Researcher: The target is an NTF2 fold immunity protein from a Xanthomonadales polymorphic toxin system: MRRWLLLPLLLLCLCFGTAQARSKKDKLMDQVLLDYAATLRWGGFEQALSFIDPAVREASPIPAVDLSRYRQVRVSYYHAQSPVTVSKTEIQVLAEIGVVNNHSQSERVVVDRQTWRYDEKEKRWWLMSGLPRITTKE

The starting binder is a nanobody, numbered sequentially along its chain: QVQLVESGGGLVRPGGSLRLSCAASGSTSGIDVMGWYRQAPGKQRELVARIGILGGTNYADSVKGRFTISRDNAKNAVYLQMNSLKPEDTAVYYCNAENQGYYDEDYWGQGTQVTVSS

Backbone model:
Amino acid sequence: MRRWLLLPLLLLCLCFGTAQARSKKDKLMDQVLLDYAATLRWGGFEQALSFIDPAVREASPIPAVDLSRYRQVRVSYYHAQSPVTVSKTEIQVLAEIGVVNNHSQSERVVVDRQTWRYDEKEKRWWLMSGLPRITTKE
Amino acid sequence: QVQLVESGGGLVRPGGSLRLSCAASGSTSGIDVMGWYRQAPGKQRELVARIGILGGTNYADSVKGRFTISRDNAKNAVYLQMNSLKPEDTAVYYCNAENQGYYDEDYWGQGTQVTVSS
């Protein structure tokens, strides 16, 4: 009696590579954006200075009166949209920040339009747009 | 240059409702925060409600739970739904647009009268 079995397995390895691996640069981007949000929420605006590009910090030092104003507020929430790619080394992030005056307890909405640039030599992302602008009217 | 045009003011009885609208036109690309202020006779102008481009809101304590601010970013419009109106809400209501990308340039509408009276 003849018994033939058809091909036991058409195991088509259909991994079409639709899964995209994130680059080291992309993972660093994800981490710095999470770290920045946490720093604003829990550390405060002065701690966020370390995220600013050193050349930008040197070119635009924050006046002492503005630093004093940053100390007088806290962040009640931080909501950011997904980053928009501008180039291989630059992204933009739109965020809304709840800023509460420690004395009056009044809250205001601050919209923060961030530019981040990847530094190929340092292998890190720098904030190019500076701290959120909170020094306008109360 | 931004122009703000308010509408929807009027006379209403206590407990009634009104909906204010404000449309922005002109160079609107830098308008991130919009809101409503009011000024009653003999009083300073005060914040009523404020809304950011991503939908975050602030309200004056006197209107919380009664007023709702909303916006339509595609139309550059902001709205104030005012419920459970009281005589104390009687004021001129002004639309405001803050430009976070430009220091010092708030934009104001000409105002619309809201009167709450028996």

What is the site like?

Modeller: The target's strands present hydrophobic Leu94, Ala95, Val109 and Val111 among charged Glu96, Glu107, Arg108 and Arg113, with Gln81 and Arg133 in loops. All structures and binding outcomes here are computed, not measured.

Researcher: The first mutant carries D32I, N58D, N96S and D106K. Binder Asp32 touches target Val111 and pairs with Arg113, binder Asn58 contacts target Glu107 through Val109, and binder Asp106 pairs with target Lys137. Binder Asn96 has no lasting contact. How would these replacements change the interaction?

Modeller: They are predicted to weaken it greatly, leaving no reliable pose. Losing two acids that face positive target residues is a plausible cause, though no replacement is tested alone.

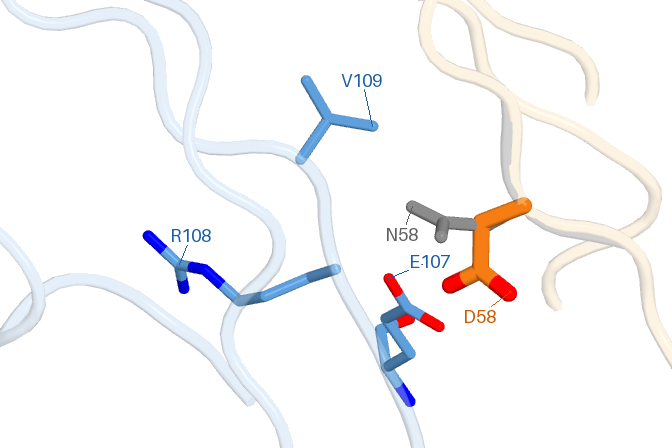
N58D is overlaid on the starting pose, with the old side chain gray, the new one orange, and target Glu107, Arg108 and Val109 blue. Only one of the repeated predictions is pictured each time, with dashes for its possible hydrogen bonds; only those that persist from model to model count as bonds in the text.

Researcher: The starting design remains the parent, the best so far. Its CDR2 residue Leu54 rests against target Gln81, Leu94, Ala95 and Glu96. What does L54S, together with N58S, do to binding?

Modeller: It sharply weakens predicted binding, and the binder's placement becomes uncertain. Serine may be too small and polar for that patch, although N58S could contribute.

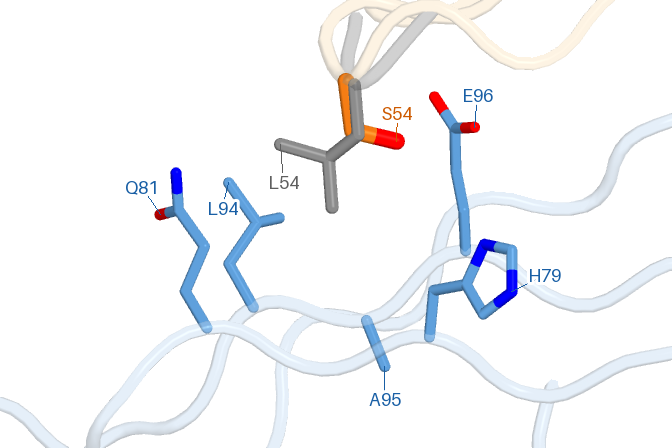
L54S is overlaid on the parent's pose beside target Gln81, Leu94 and Glu96.

Researcher: Binder Gly56 hydrogen-bonds through its backbone to target Glu96, while binder Tyr103, in CDR3, has no regular partner. Would G56V, N58S, N96E and Y103N hurt binding?

Modeller: Yes, they are predicted to hurt badly, with no dependable pose. Branched valine may not fit where glycine does, but the other replacements cloud the cause.

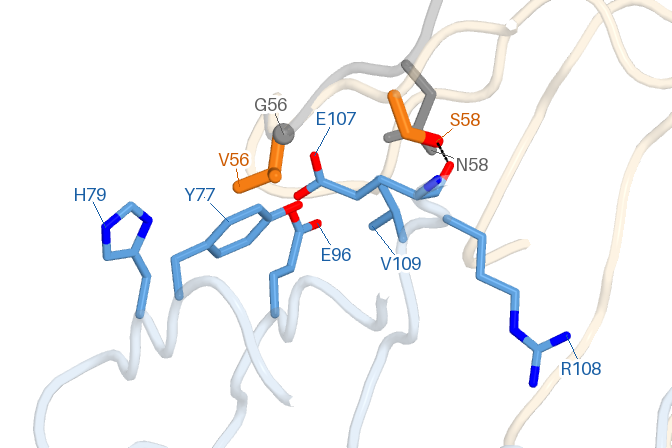
N58S and G56V appear with target Tyr77, Glu96 and Arg108.

Researcher: R50Q and L54F change binder Arg50, which grazes target Glu107 through Val109, and the leucine against target Leu94. Does this mutant bind more tightly or more loosely than the parent?

Modeller: Far more loosely, by prediction, and no clear pose emerges. The ring may be too bulky for leucine's place, or the arginine may matter more than its light contact suggests.

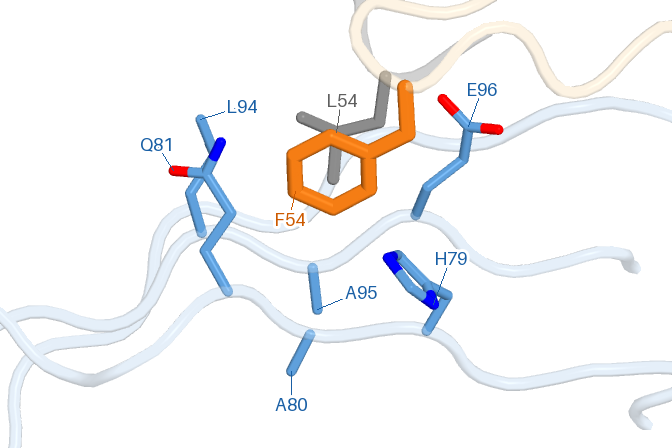
L54F appears with target His79, Gln81 and Leu94.

Researcher: Do L54I, N58D, Y103G and D106E damage the interface? They alter the binder's contacts around target Leu94, Arg108 and Lys137, plus the unengaged tyrosine.

Modeller: No, predicted binding holds about level, so the parent stays. Binder Ile54 keeps leucine's contacts, and Asp58 still bonds to the target backbone. The salt bridge to target Lys137 goes, perhaps offset by new bonds from binder Arg50 and Gln100 to the target backbone.

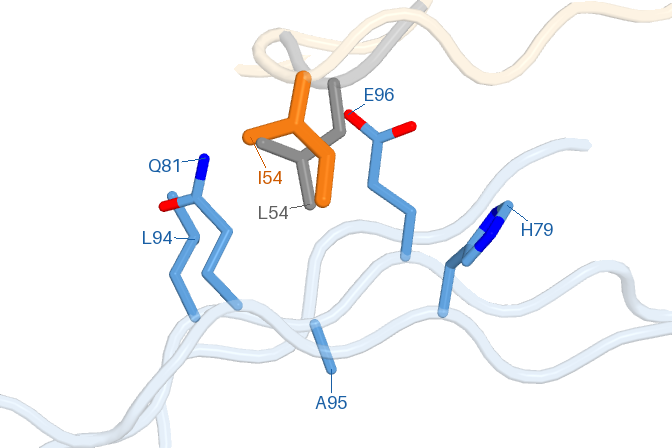
L54I appears with target Gln81, Leu94, Ala95 and Glu96.

Researcher: Binder Gly52 only brushes target Glu96 and Val109, near the patch under binder Leu54. Binder Gly30 and Asp104 lack stable contacts. Do G30D, G52A, L54I and D104Y weaken or strengthen the grip?

Modeller: They strengthen the predicted grip, and this mutant becomes the parent. Binder Ala52 packs against target Glu96 and Val109, and binder Tyr104 against target Thr136 and Lys137. Binder Ile54 keeps the patch and Asp30 stays free, while Arg50 and Gln100 bond to the backbone of target Val109 and Val111, respectively. The added packing probably helps, though the credit cannot be divided.

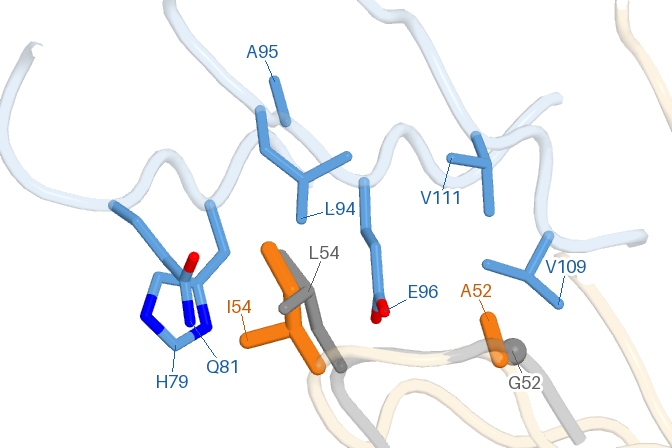
L54I and G52A appear with target Leu94, Glu96 and Val109.

Researcher: Binder Val33, in CDR1, hardly reaches target Val111. How would V33I change the interaction?

Modeller: It is expected to weaken it. The isoleucine gains packing against target Val109, so the contacts alone don't explain the loss.

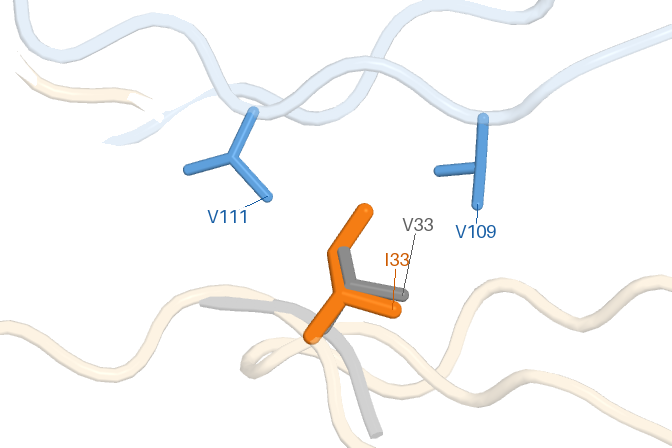
V33I appears with target Val109 and Val111.

Researcher: Binder Gly101 skims target Arg133, while this parent's Ser29, Tyr103 and Asp106 have no settled partners. What do S29F, G101S, Y103R and D106E do to binding?

Modeller: They strengthen modelled binding, and all are carried forward. Binder Ser101 hydrogen-bonds to target Arg113, the backbones of binder Ser101 and Tyr102 bond to target Arg133, and binder Glu106 pairs with target Lys137. These polar links may explain the gain, since binder Phe29 and Arg103 make little or no contact.

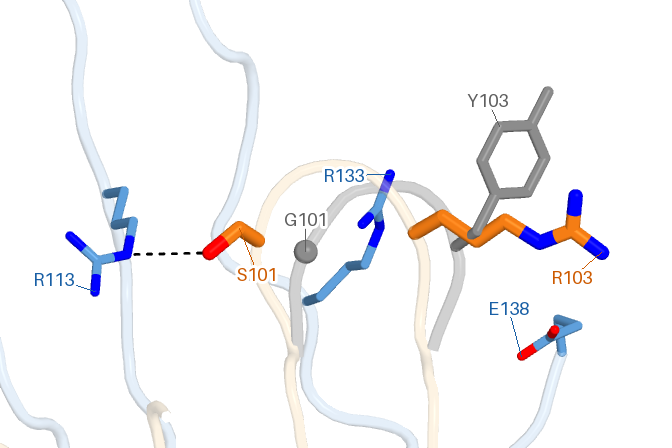
G101S and Y103R appear with target Arg113, Arg133 and Glu138.

Researcher: Binder Asp32 still pairs with target Arg113, and binder Tyr102 has that backbone bond to target Arg133. Would D32T and Y102R hurt?

Modeller: Yes, the predicted loss is large. Binder Thr32 still touches target Val111 but lacks the charge for a salt bridge. The backbone bond at binder position 102 also goes, and binder Ile53 loses its packing against target Val111. The missing acid is a likely contributor.

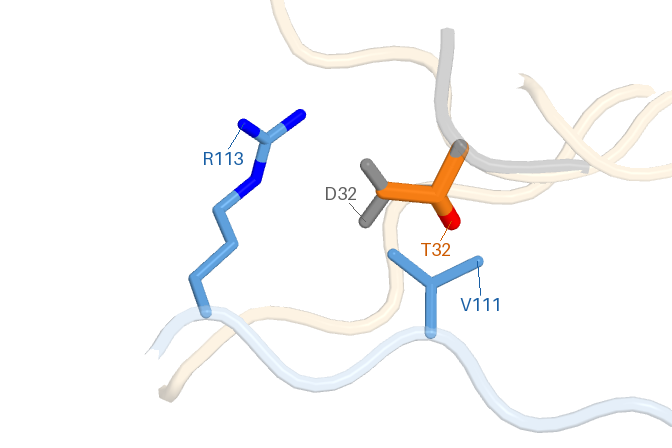
D32T appears with target Val111 and Arg113.

Researcher: D32E, I54G, Y104E and E106P alter the acid facing target Arg113, the isoleucine on target Leu94, and two residues now contacting target Lys137. Is binding tighter or looser?

Modeller: Much looser in the prediction, without a trustworthy pose. Glycine removes the packing side chain at binder position 54, which may be enough, so this says little about the longer acid at 32.

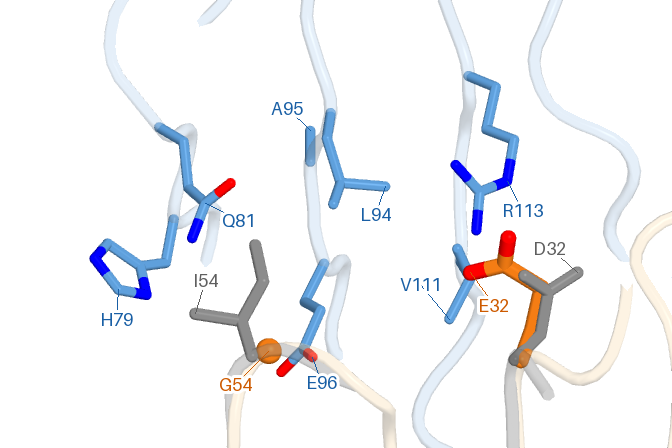
I54G and D32E are overlaid on the parent's pose near target Leu94, Val111 and Arg113.

Researcher: Do I54W and Y102S, at the binder's contacts with the target's Leu94 patch and Arg133, damage the interface?

Modeller: Yes, computed binding suffers severely, and the pose is unresolved. Tryptophan is probably too large for a spot that suits leucine and isoleucine, though Y102S may share the blame.

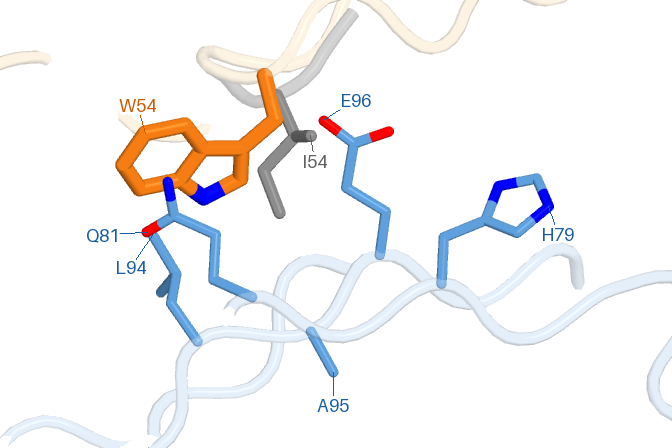
I54W appears with target His79, Gln81 and Leu94.

Researcher: Binder Gln100, in CDR3, hydrogen-bonds to the backbone of target Val111. Does Q100N weaken or strengthen the grip?

Modeller: It strengthens the predicted grip and joins the parent. Binder Asn100 bonds to the backbone of target Thr135 instead, and its own backbone bonds to target Arg133. The shorter amide seems to fit CDR3 better against that target loop.

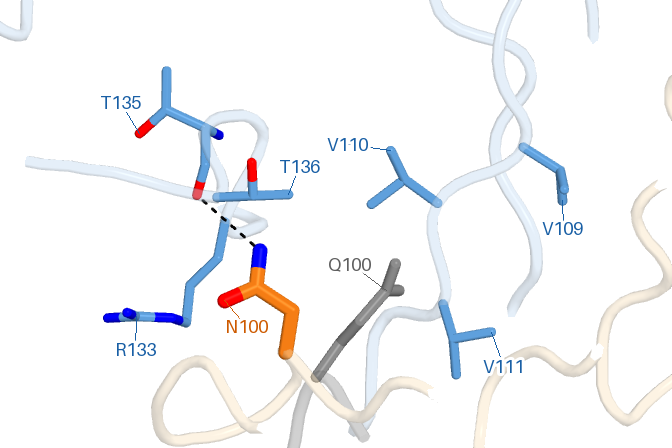
Q100N appears with target Val111, Arg133 and Thr135.

Researcher: How would I54H, G56M, E98D and N100E change the interaction? Besides that asparagine, they replace two binder residues bonded to target Glu96, and binder Glu98, which pairs with target Arg108.

Modeller: They are predicted to weaken it drastically, and no convincing pose remains. Disturbing CDR2 and CDR3 together may leave too little to anchor the binder.

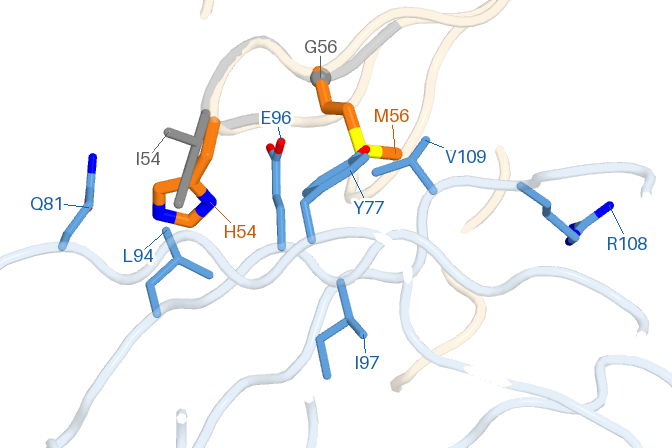
I54H and G56M are overlaid on the parent's pose near target Tyr77, Leu94 and Glu96.

Researcher: Binder Ile53 lies against target Leu94 and Val111. Binder Asp30, Arg103 and Glu106 now only graze target Arg113, Arg133 and Lys137, respectively. What do D30N, I53V, R103K and E106Y do?

Modeller: They greatly weaken predicted binding, and the contacts don't clearly say why. Binder Val53 keeps its partners, while Asn30 and Tyr106 gain packing. However, binder Asn100 trades its bond to target Thr135 for further contact with Arg133, and binder Ser101 loses packing on target Arg113. Removing two acids near positive target residues might matter.

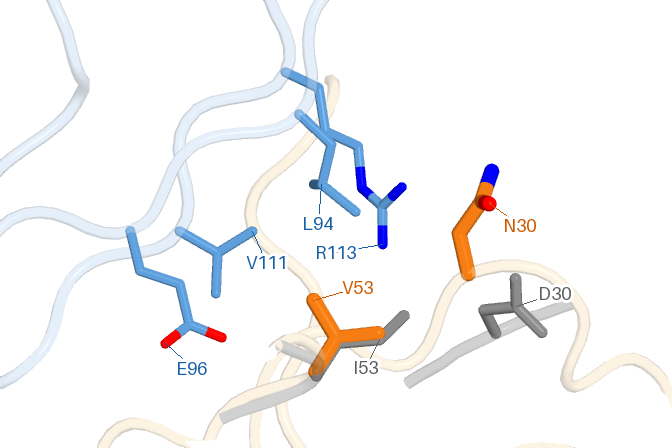
I53V and D30N appear with target Leu94, Val111 and Arg113.

Researcher: Binder Gly56 meets target Glu96 through its backbone. Would G56R alone hurt?

Modeller: Yes, it is predicted to hurt severely, leaving no credible placement. Arginine might seem a good partner for glutamate, but this position probably needs glycine's small size or backbone freedom. That also fits the valine and methionine mutants.

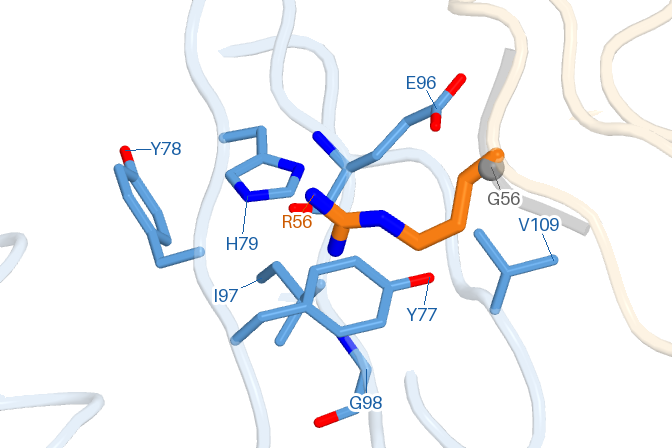
G56R is overlaid on the parent's pose beside target Tyr77, His79 and Glu96.

Researcher: Binder Ala52 and Ile54 sit against target Glu96 and its neighbours. Binder Ser101 bonds to target Arg113, which binder Asp30 brushes. With D30P, A52R, I54V and S101D, is binding tighter or looser?

Modeller: It is computed to be far looser, with no reliable pose. Arginine probably overfills the space that suits alanine, though the other replacements may add to the loss.

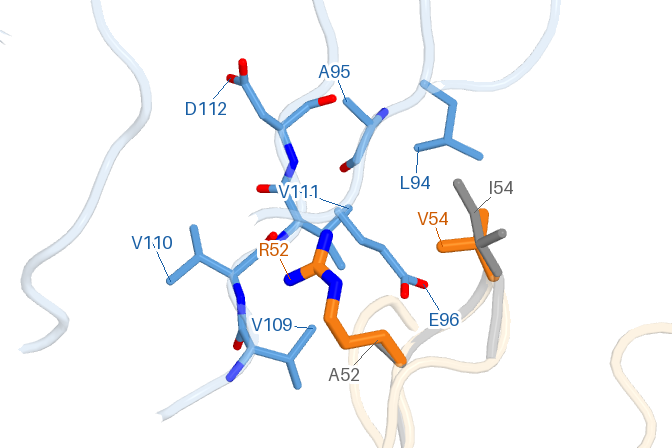
I54V and A52R are overlaid on the parent's pose near target Leu94, Glu96 and Val109.

Researcher: Binder Asn58 leans on target Arg108 and bonds to the backbone of target Val109, while binder Tyr102 holds target Arg133 through its own backbone. Do N58D and Y102P damage the interface?

Modeller: No, predicted binding benefits, and both are kept. Those contacts persist, and binder Asn100 gains bonds to the backbone of target Val111 and Arg133, while losing target Thr135. Binder Ser101 loses its bond to target Arg113. Aspartate may complement the nearby arginine and proline may stiffen CDR3, but their effects aren't separated.

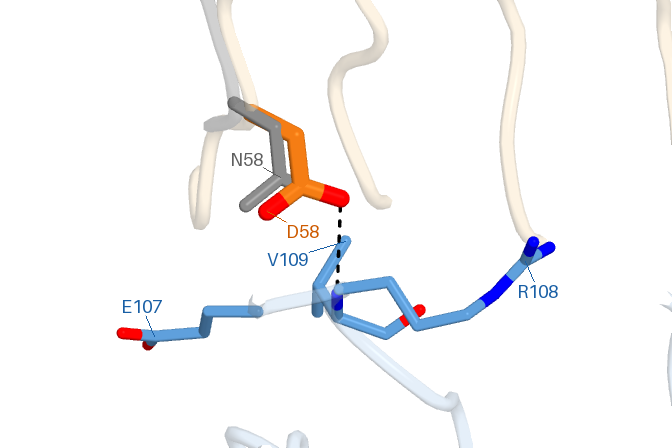
N58D appears with target Glu107, Arg108 and Val109.

Researcher: Which design is best overall?

Modeller: That last mutant, predicted to bind far better than the start and with a confidently modelled interface: QVQLVESGGGLVRPGGSLRLSCAASGSTFDIDVMGWYRQAPGKQRELVARIAIIGGTDYADSVKGRFTISRDNAKNAVYLQMNSLKPEDTAVYYCNAENNSPRYEEYWGQGTQVTVSS

It carries S29F, G30D, G52A, L54I, N58D, Q100N, G101S, Y102P, Y103R, D104Y and D106E.

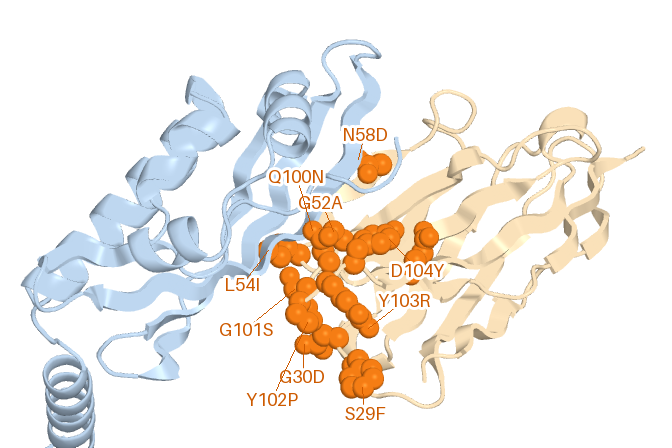
The final complex shows the target in pale blue and the binder in pale orange, with side chains that differ from the start as orange spheres.

Researcher: What does this target want from a binder?

Modeller: The predictions favor a close-fitting CDR2 whose backbone at positions 53 to 56 bonds to target Glu96. On the binder, that means small alanine at 52, isoleucine at 53, leucine or isoleucine at 54, and glycine at 56.

Around this core, they favor acids facing the target's arginines: binder Asp32 at target Arg113, and binder Glu98, perhaps with Asp58, at target Arg108. In CDR3 they favor a short amide at 100, with binder Ser101, Pro102 and Tyr104 meeting target Arg113, Arg133 and Thr136, respectively.

They argue against bulk at binder positions 52 and 56, rings or smaller residues at 54, isoleucine at 33, and losing the acid at 32. Only V33I, G56R and Q100N are isolated replacements, so the other preferences are inferred from contacts and combined changes.